Substitutions in a minibinder against endoribonuclease YbeY

The target was YbeY from Alteromonas mediterranea, a bacterial endoribonuclease involved in ribosomal RNA maturation. The site spanned strands bearing Asp6, Thr46, Phe74 and Asp89, a helical face around Leu58 and Tyr62, and a loop around Ile84, with His122 nearby.

Target sequence: MTAIIDVQQAFEGEEVISIDIPSPAELELWANAVLKYEGLSDQEVTIRFTDEAESQSLNSEYRGKHKPTNVLSFPFEAPPGIEINLLGDLVICAPVISREAEEQDKQVSDHYAHMTVHGLLHLMGYDHIDDAEAEEMEGKEIDILAQLGIDNPYDADE

The starting binder had 65 residues and three helices: MPRRLTRAEAFAEYMVRRYARAARDYLEEHEDDEEAREAAEEFIAYLERLYDSPDFGEFFKAKSN

In silico complex, binder last:
């Protein structure tokens, strides 16, 4: 009953070693909390950490937005009649996460946890197109993060 | 010289290959279920043709925060 995570580091440039991303153990802890909350087990996911150039490239190609973003979620959807335990892929832009954490006066690890939980819920089909969906998805995020010992990220925005 | 893939193109190719692997694993686990086997085989065939299809970009439905 665990997440199967392929962790990728796709940074380019001269100072790759200095980039501070979550450990595999942290990612496993966070993903398992989401799976347990949603009543799922044995789900496979790729979590790719990258720079602003690749984030912008993917965001442009697949969402038509010509800027980097904190997390992109690529859900996998099996055809009808078969059930494959694969959630899809997350692409997390490490520089954006670090900048947001500083701007919002949050611990970087807490912000990574929030974005990872948020992205995983997207892979599971949750969205925030309207207020009701947003309240449901945010409520799940708050509950899961609380189980991880992380404060409600939406209270700090006021 | 062969065209080099961008990082984004290489990642998209990685995603499709992983999906095909997952579908093949499913096929092996359900050999005795004829409907599941046929559905998985059809999906694998679709994924293998996807690289040459105009639908390649539309297959991925990215979401953001």
């Amino acid at each position: 009953m665990t997440a199967i995570i392929d962790v990728q580091q796709a940074f380019e440039g001269e100072e790759v070693i200095s980039i501070d991303i979550p450990s595999p153990a942290e990612l496993e802890l966070w993903a398992n909390a989401v799976l347990k909350y949603e009543g799922l087990s044995d789900q496979e996911v790729t979590i790719r950490f990258t720079d602003e150039a690749e984030s912008q490239s993917l965001n442009s190609e697949y969402r038509g937005k010509h800027k980097p973003t904190n997390v992109l979620s690529f859900p996998f959807e099996a055809p009808p009649g078969i059930e494959i335990n694969l959630l899809g892929d997350l692409v997390i832009c490490a520089p954006v996460i670090s900048r947001e954490a500083e701007e919002q006066d949050k611990q970087v690890s807490d912000h990574y946890a929030h974005m990872t939980v948020h992205g995983l819920l997207h892979l599971m089909g949750y969205d925030h197109i309207d207020d009701a969906e947003a309240e449901e998805m945010e409520g799940k995020e708050i509950d899961i993060l609380a189980q991880l010992g992380i404060d409600n990220p939406y209270d700090a925005d006021e | 010289m062969p065209r080099r893939l961008t990082r984004a193109e290489a990642f998209a190719e990685y995603m499709v290959r992983r999906y095909a692997r997952a579908a093949r694993d499913y096929l092996e686990e359900h050999e005795d279920d004829e409907e599941a086997r046929e559905a998985a085989e059809e999906f694998i065939a679709y994924l293998e043709r996807l690289y040459d299809s105009p639908d390649f970009g539309e297959f991925f439905k990215a979401k953001s925060n």

All structures and binding changes here were computed, not measured, with outcomes reflecting how a structure prediction model scored each variant's interface.

The first step changed binder Arg18 to Phe, and predicted binding was far weaker, with no reliable pose. In the first helix, arginine had formed a salt bridge with target Asp89 and hydrogen bonds to Thr46 and the Gly88 backbone. A phenyl ring can do neither, which probably explains the loss.

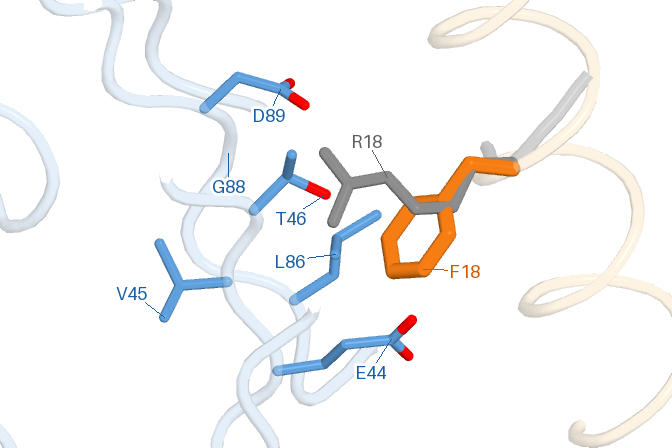
Arg18 to Phe, overlaid on the earlier pose near target Thr46 and Asp89, with the old side chain gray, the new one orange and target residues blue. These views use one predicted model apiece and draw its polar contacts as dashes; a bond that most other predictions lack is treated as absent in the text.

Next came binder Gly57 to Val and Ser64 to Gly, which together ranked better and became the best design so far. Valine gave the third helix a nonpolar surface against target Glu61 and Tyr62. In the tail, glycine gave up serine's hydrogen bonds to target Thr69 and Val71 but kept a backbone bond to His122. Either substitution could have been responsible.

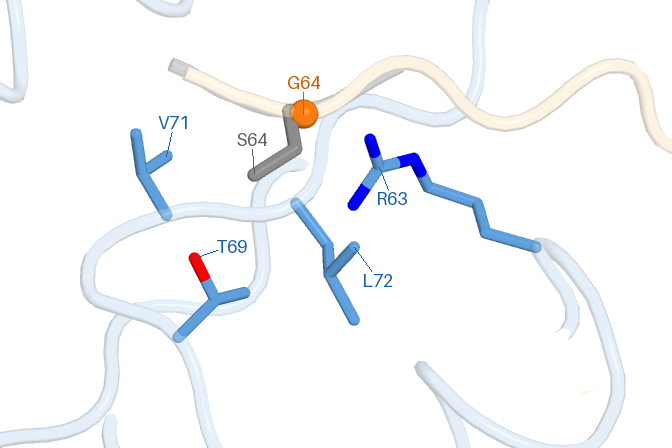
Ser64 to Gly beside target Arg63, Thr69 and Val71.

With binder Ala22 to Val, Phe43 to Leu and Val57 to Arg, the design came out behind in the prediction. Val22 rested on target Leu86, and Leu43, in the second helix, still met Phe76 and Pro79. Arg57 paired with target Glu61 but left Tyr62, while binder Phe60 lost target Phe74. Diminished nonpolar packing may have outweighed the new salt bridge.

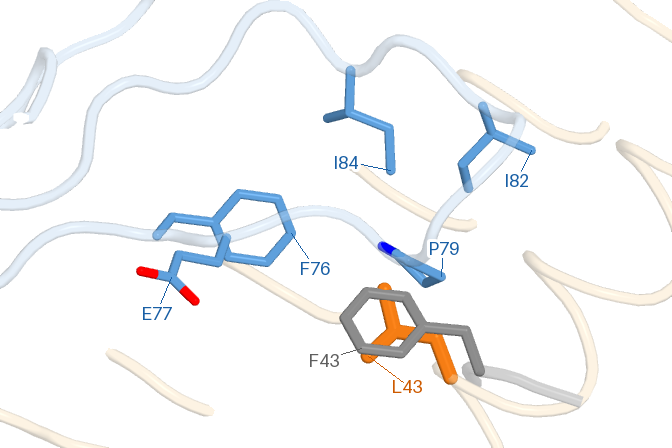
Phe43 to Leu beside target Phe76 and Pro79.

Changing binder Arg7 to Tyr, Phe43 to Ala and Lys61 to Tyr ranked far worse. Tyr7 lay along the target helix without arginine's salt bridges to Glu12, Asp51 and Glu54. The small Ala43 no longer reached target Phe76, and binder Tyr14 lost contacts with target Asp6 and Thr46. Tyr61's new hold on target Pro75 and Glu77 evidently did not compensate.

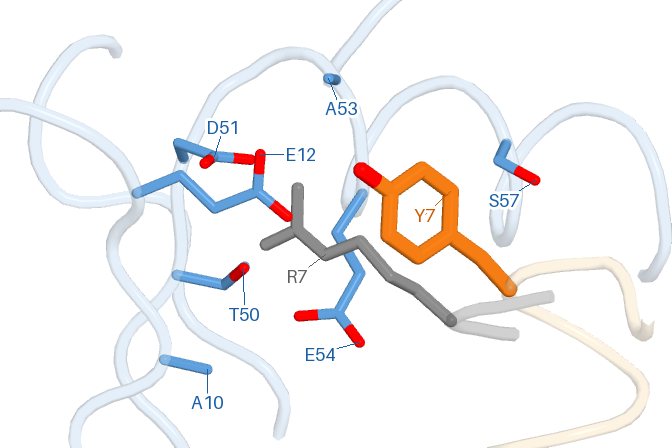
Arg7 to Tyr among target Glu12, Asp51, Glu54 and Ser57.

The following step, binder Phe11 to Tyr, Ala39 to Met and Ala62 to His, was inferior by the score. Tyr11 hydrogen-bonded to target Asp89 but lost Phe74, and Met39 added contact with Gly81. His62 gave up alanine's packing on target Arg63 and Phe74. Binder Tyr14 also lost its hydrogen bonds to target Asp6 and Thr46, leaving several possible causes.

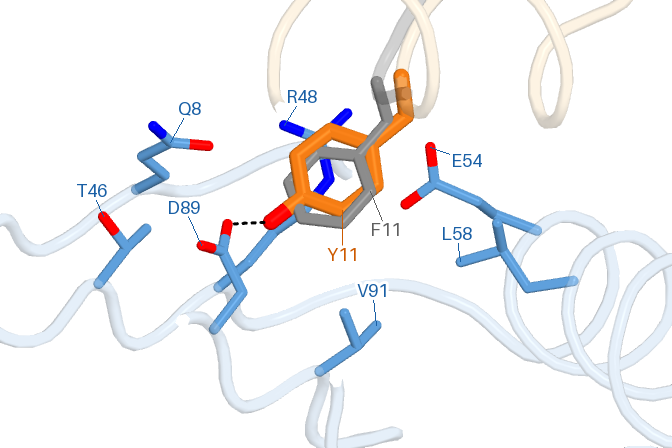
Phe11 to Tyr near target Arg48, Leu58 and Asp89.

Binder Tyr26 to Arg, on its own, made predicted binding much weaker. The ring had covered target Ile82, Glu83 and Ile84. Arginine hydrogen-bonded to the Glu83 backbone but lost Ile82, and some distant contacts also disappeared. This greasy loop seemed to suit a broad ring better than a flexible, charged chain.

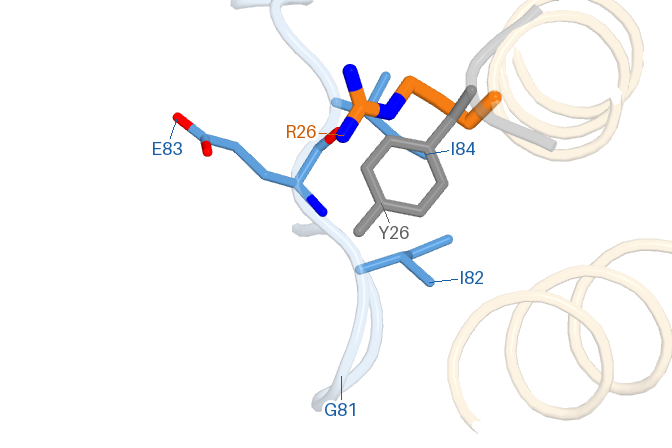
Tyr26 to Arg against target Ile82, Glu83 and Ile84.

Binder Met15 to Leu with Ala23 to Phe ranked worse. The new ring reached target Phe76, Ala78, Pro79 and Ile84, where alanine had only grazed Ile84. However, Leu15 lacked methionine's contact with target Asp89, and binder Tyr14 traded its hydrogen bonds to target Asp6 and Thr46 for one to Asp89. The first helix may have been seated less well.

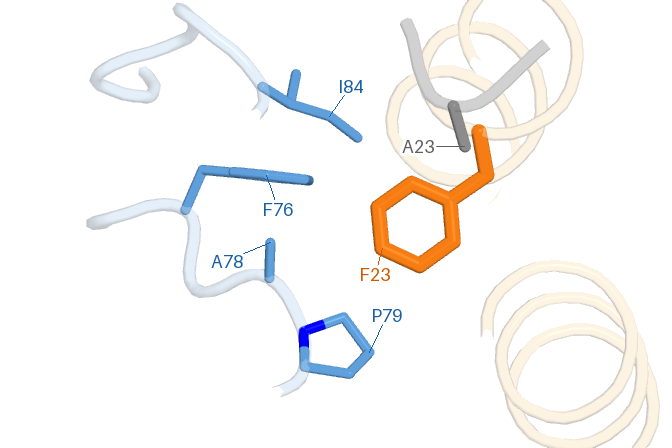
Ala23 to Phe near target Phe76, Ala78, Pro79 and Ile84.

When binder Gly64 to Phe was tried, predicted binding weakened. The ring packed on target Phe74, but the backbone bond to His122 disappeared. Binder Phe60 lost that same Phe74, and binder Asn65 lost contacts with target Asn70 and His118, suggesting that the bulky ring displaced its neighbors.

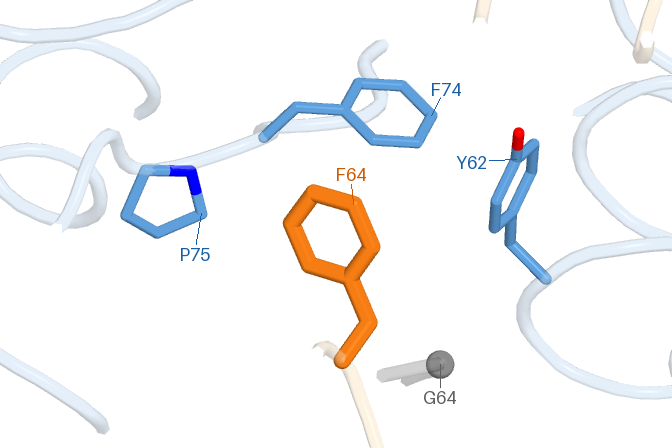
Gly64 to Phe near target Tyr62 and Phe74, with the old binder overlaid on the new pose.

Binder Val57 to Lys left the score essentially unchanged and was not retained. Lysine preserved the packing on target Glu61 and Tyr62 and added a salt bridge to Glu61, while binder Arg21 lost its pairing with target Glu44. Exposed salt bridges often contribute little because water competes for both charges.

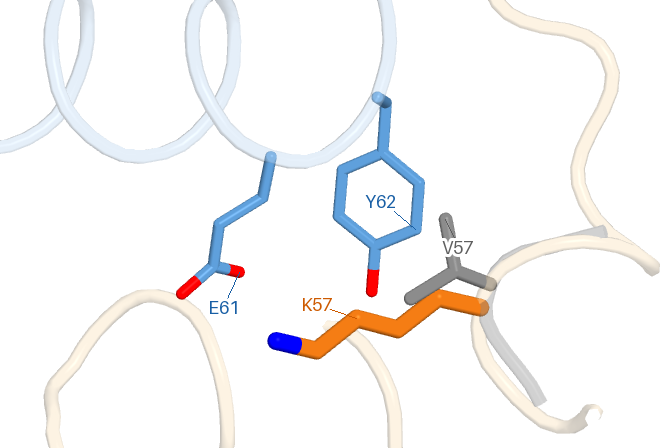
Val57 to Lys beside target Glu61 and Tyr62.

The combination of binder Phe43 to Met, Lys61 to Tyr and Lys63 to Leu came out behind in the prediction. Met43 kept target Phe76 and Pro79, and Tyr61 again engaged Pro75 and Glu77. Leu63 held the backbone bond to target Ser73 but lost Pro75 and the salt bridge to Asp127. No single substitution could be blamed.

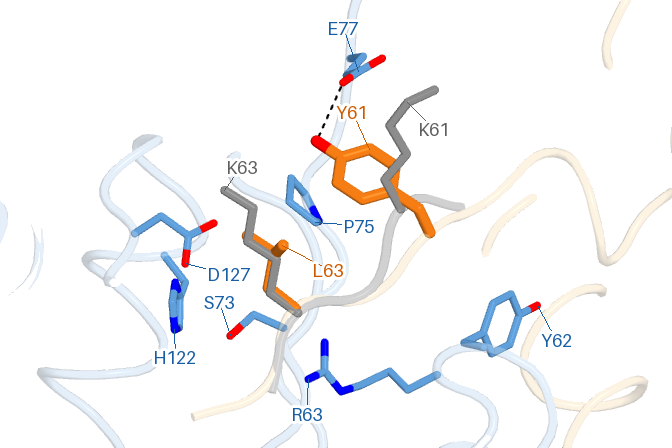
Lys63 to Leu and Lys61 to Tyr near target Ser73, Pro75, Glu77 and Asp127.

Binder Phe11 to Ile with Phe60 to Tyr was far inferior by the score. Ile11 kept target Arg48 and Leu58 but lost Phe74, Asp89 and Val91. Tyr60 added a hydrogen bond to target Asp89, while binder Tyr14 came off target Thr46. Isoleucine's branching near the backbone may have fitted poorly, though the new hydroxyl could also have been costly.

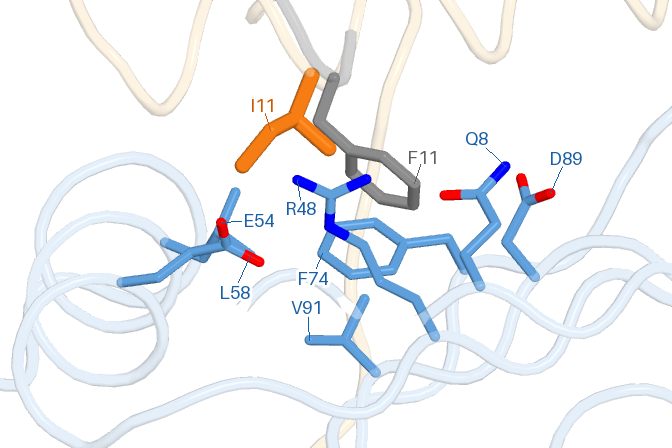
Phe11 to Ile among target Arg48, Leu58, Phe74 and Val91.

Changing binder Arg18 to Met ranked far worse, and the model could not place the binder with confidence. Methionine is long and flexible but uncharged, and cannot replace arginine's hydrogen bond to target Thr46. Together with the phenylalanine result, this suggested that the position needed arginine's polar end.

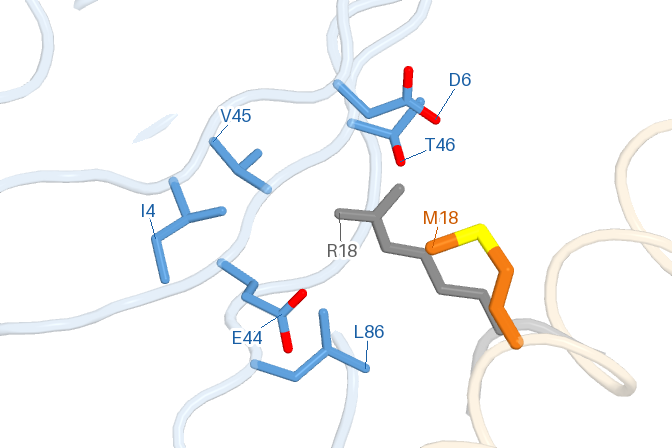
Arg18 to Met, overlaid on the earlier pose near target Glu44, Thr46 and Leu86.

Binder Arg7 to Ala with Ala12 to Val ranked about level and was set aside. Alanine lost the salt bridges to target Glu12, Asp51 and Glu54, while Val12 gained packing on Tyr62. Either those bridges mattered little or the valine offset their loss.

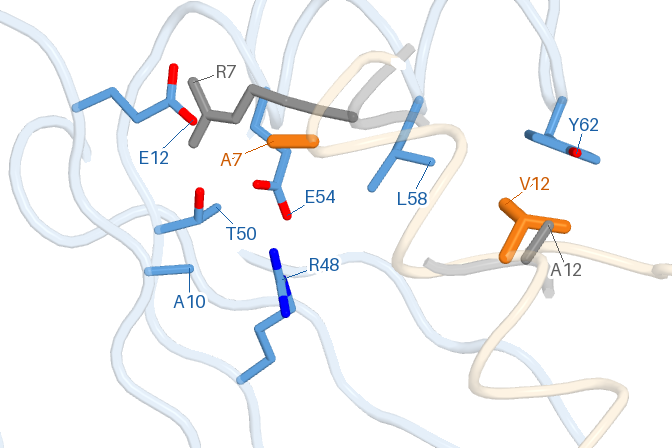
Arg7 to Ala and Ala12 to Val near target Glu12, Glu54 and Tyr62.

With binder Phe11 to Leu alone, predicted binding was stronger, and this became the best design so far. Leucine kept target Leu58 and Phe74 while releasing Arg48, Asp89 and Val91. Binder Arg7 moved toward target Ala53 and Ser57, and binder Ala8 gained target Glu61. A smaller side chain that still reached Phe74, as the tyrosine and isoleucine variants had not, perhaps let the helix settle better.

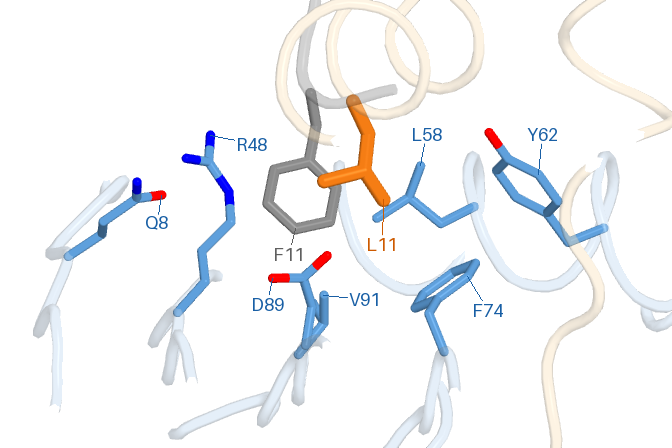
Phe11 to Leu among target Arg48, Leu58, Phe74 and Val91.

Binder Ala8 to Gly, Tyr19 to Glu and Val57 to Ile together ranked far worse, yielding no dependable pose. Ala8 and Val57 had both lain against target Tyr62, and Tyr19 against Phe76 and Leu86. Glycine tends to destabilize helices, and glutamate suits a nonpolar patch poorly, but the effects could not be separated.

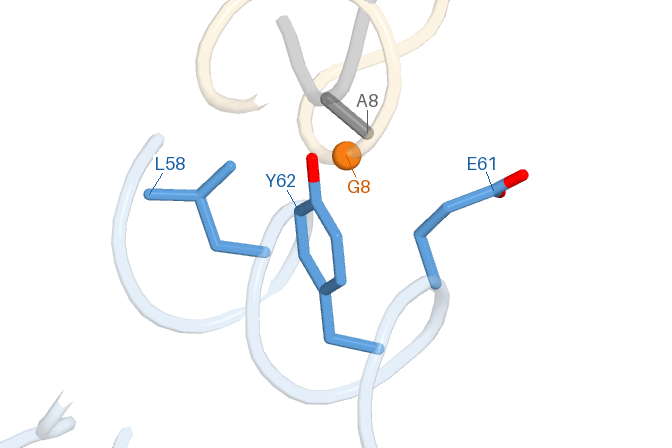
Ala8 to Gly, overlaid on the earlier pose near target Leu58, Glu61 and Tyr62.

Binder Phe56 to Ile, Lys63 to Tyr and Gly64 to Ala came out ahead in the prediction and were kept. Neither residue at position 56 touched the target steadily. Tyr63 only brushed the surface, giving up lysine's bonds to target Ser73 and Asp127. Ala64 left target His122 to pack on Tyr62 and Phe74, while binder Phe60 and Lys61 gained target Tyr62, and Lys61 paired with Glu61. The binder's end apparently rearranged, with no substitution individually credited.

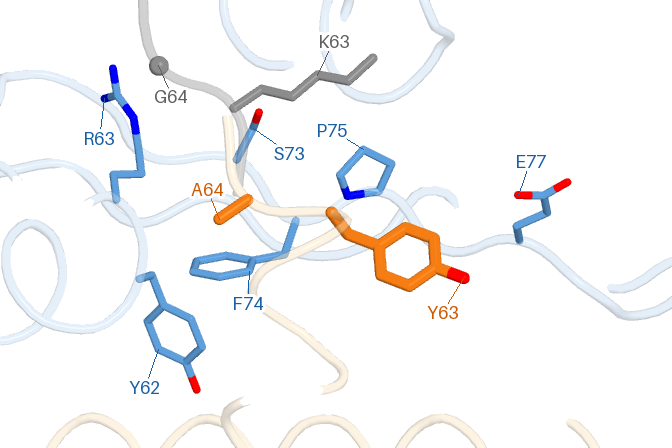
Lys63 to Tyr and Gly64 to Ala near target Tyr62, Ser73 and Phe74, with the old binder overlaid on the new pose.

That design was the best overall, with a confidently modelled interface and far stronger predicted binding than the start. It carried Phe11 to Leu, Phe56 to Ile, Gly57 to Val, Lys63 to Tyr and Ser64 to Ala.

Final sequence: MPRRLTRAEALAEYMVRRYARAARDYLEEHEDDEEAREAAEEFIAYLERLYDSPDIVEFFKAYAN

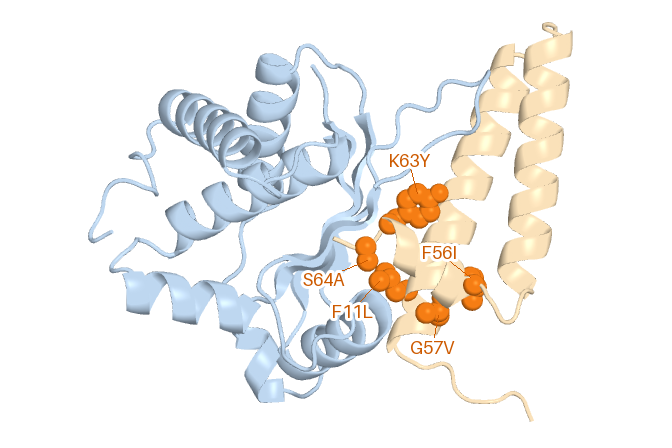
The final complex, with the target pale blue, the binder pale orange and side chains differing from the start as orange spheres.

The predictions favored a polar anchor flanked by nonpolar packing. The clearest preferences were binder Arg18 against target Glu44, Thr46 and Asp89, binder Tyr26 on the target's Ile82 to Ile84 loop, and binder Leu11 against target Leu58 and Phe74. Evidence from combined substitutions, and so less certain, supported keeping binder Tyr14 on target Asp6 and Thr46, and rings at binder positions 19 and 43 on target Phe76. Beside target Tyr62, binder position 57 accepted valine or lysine, and the higher-ranked designs had a small residue at 64.

The predictions argued against nonpolar replacements for binder Arg18, arginine at 26 and a bulky ring at 64. They gave little reason to add salt bridges or hydrogen bonds at the expense of existing packing.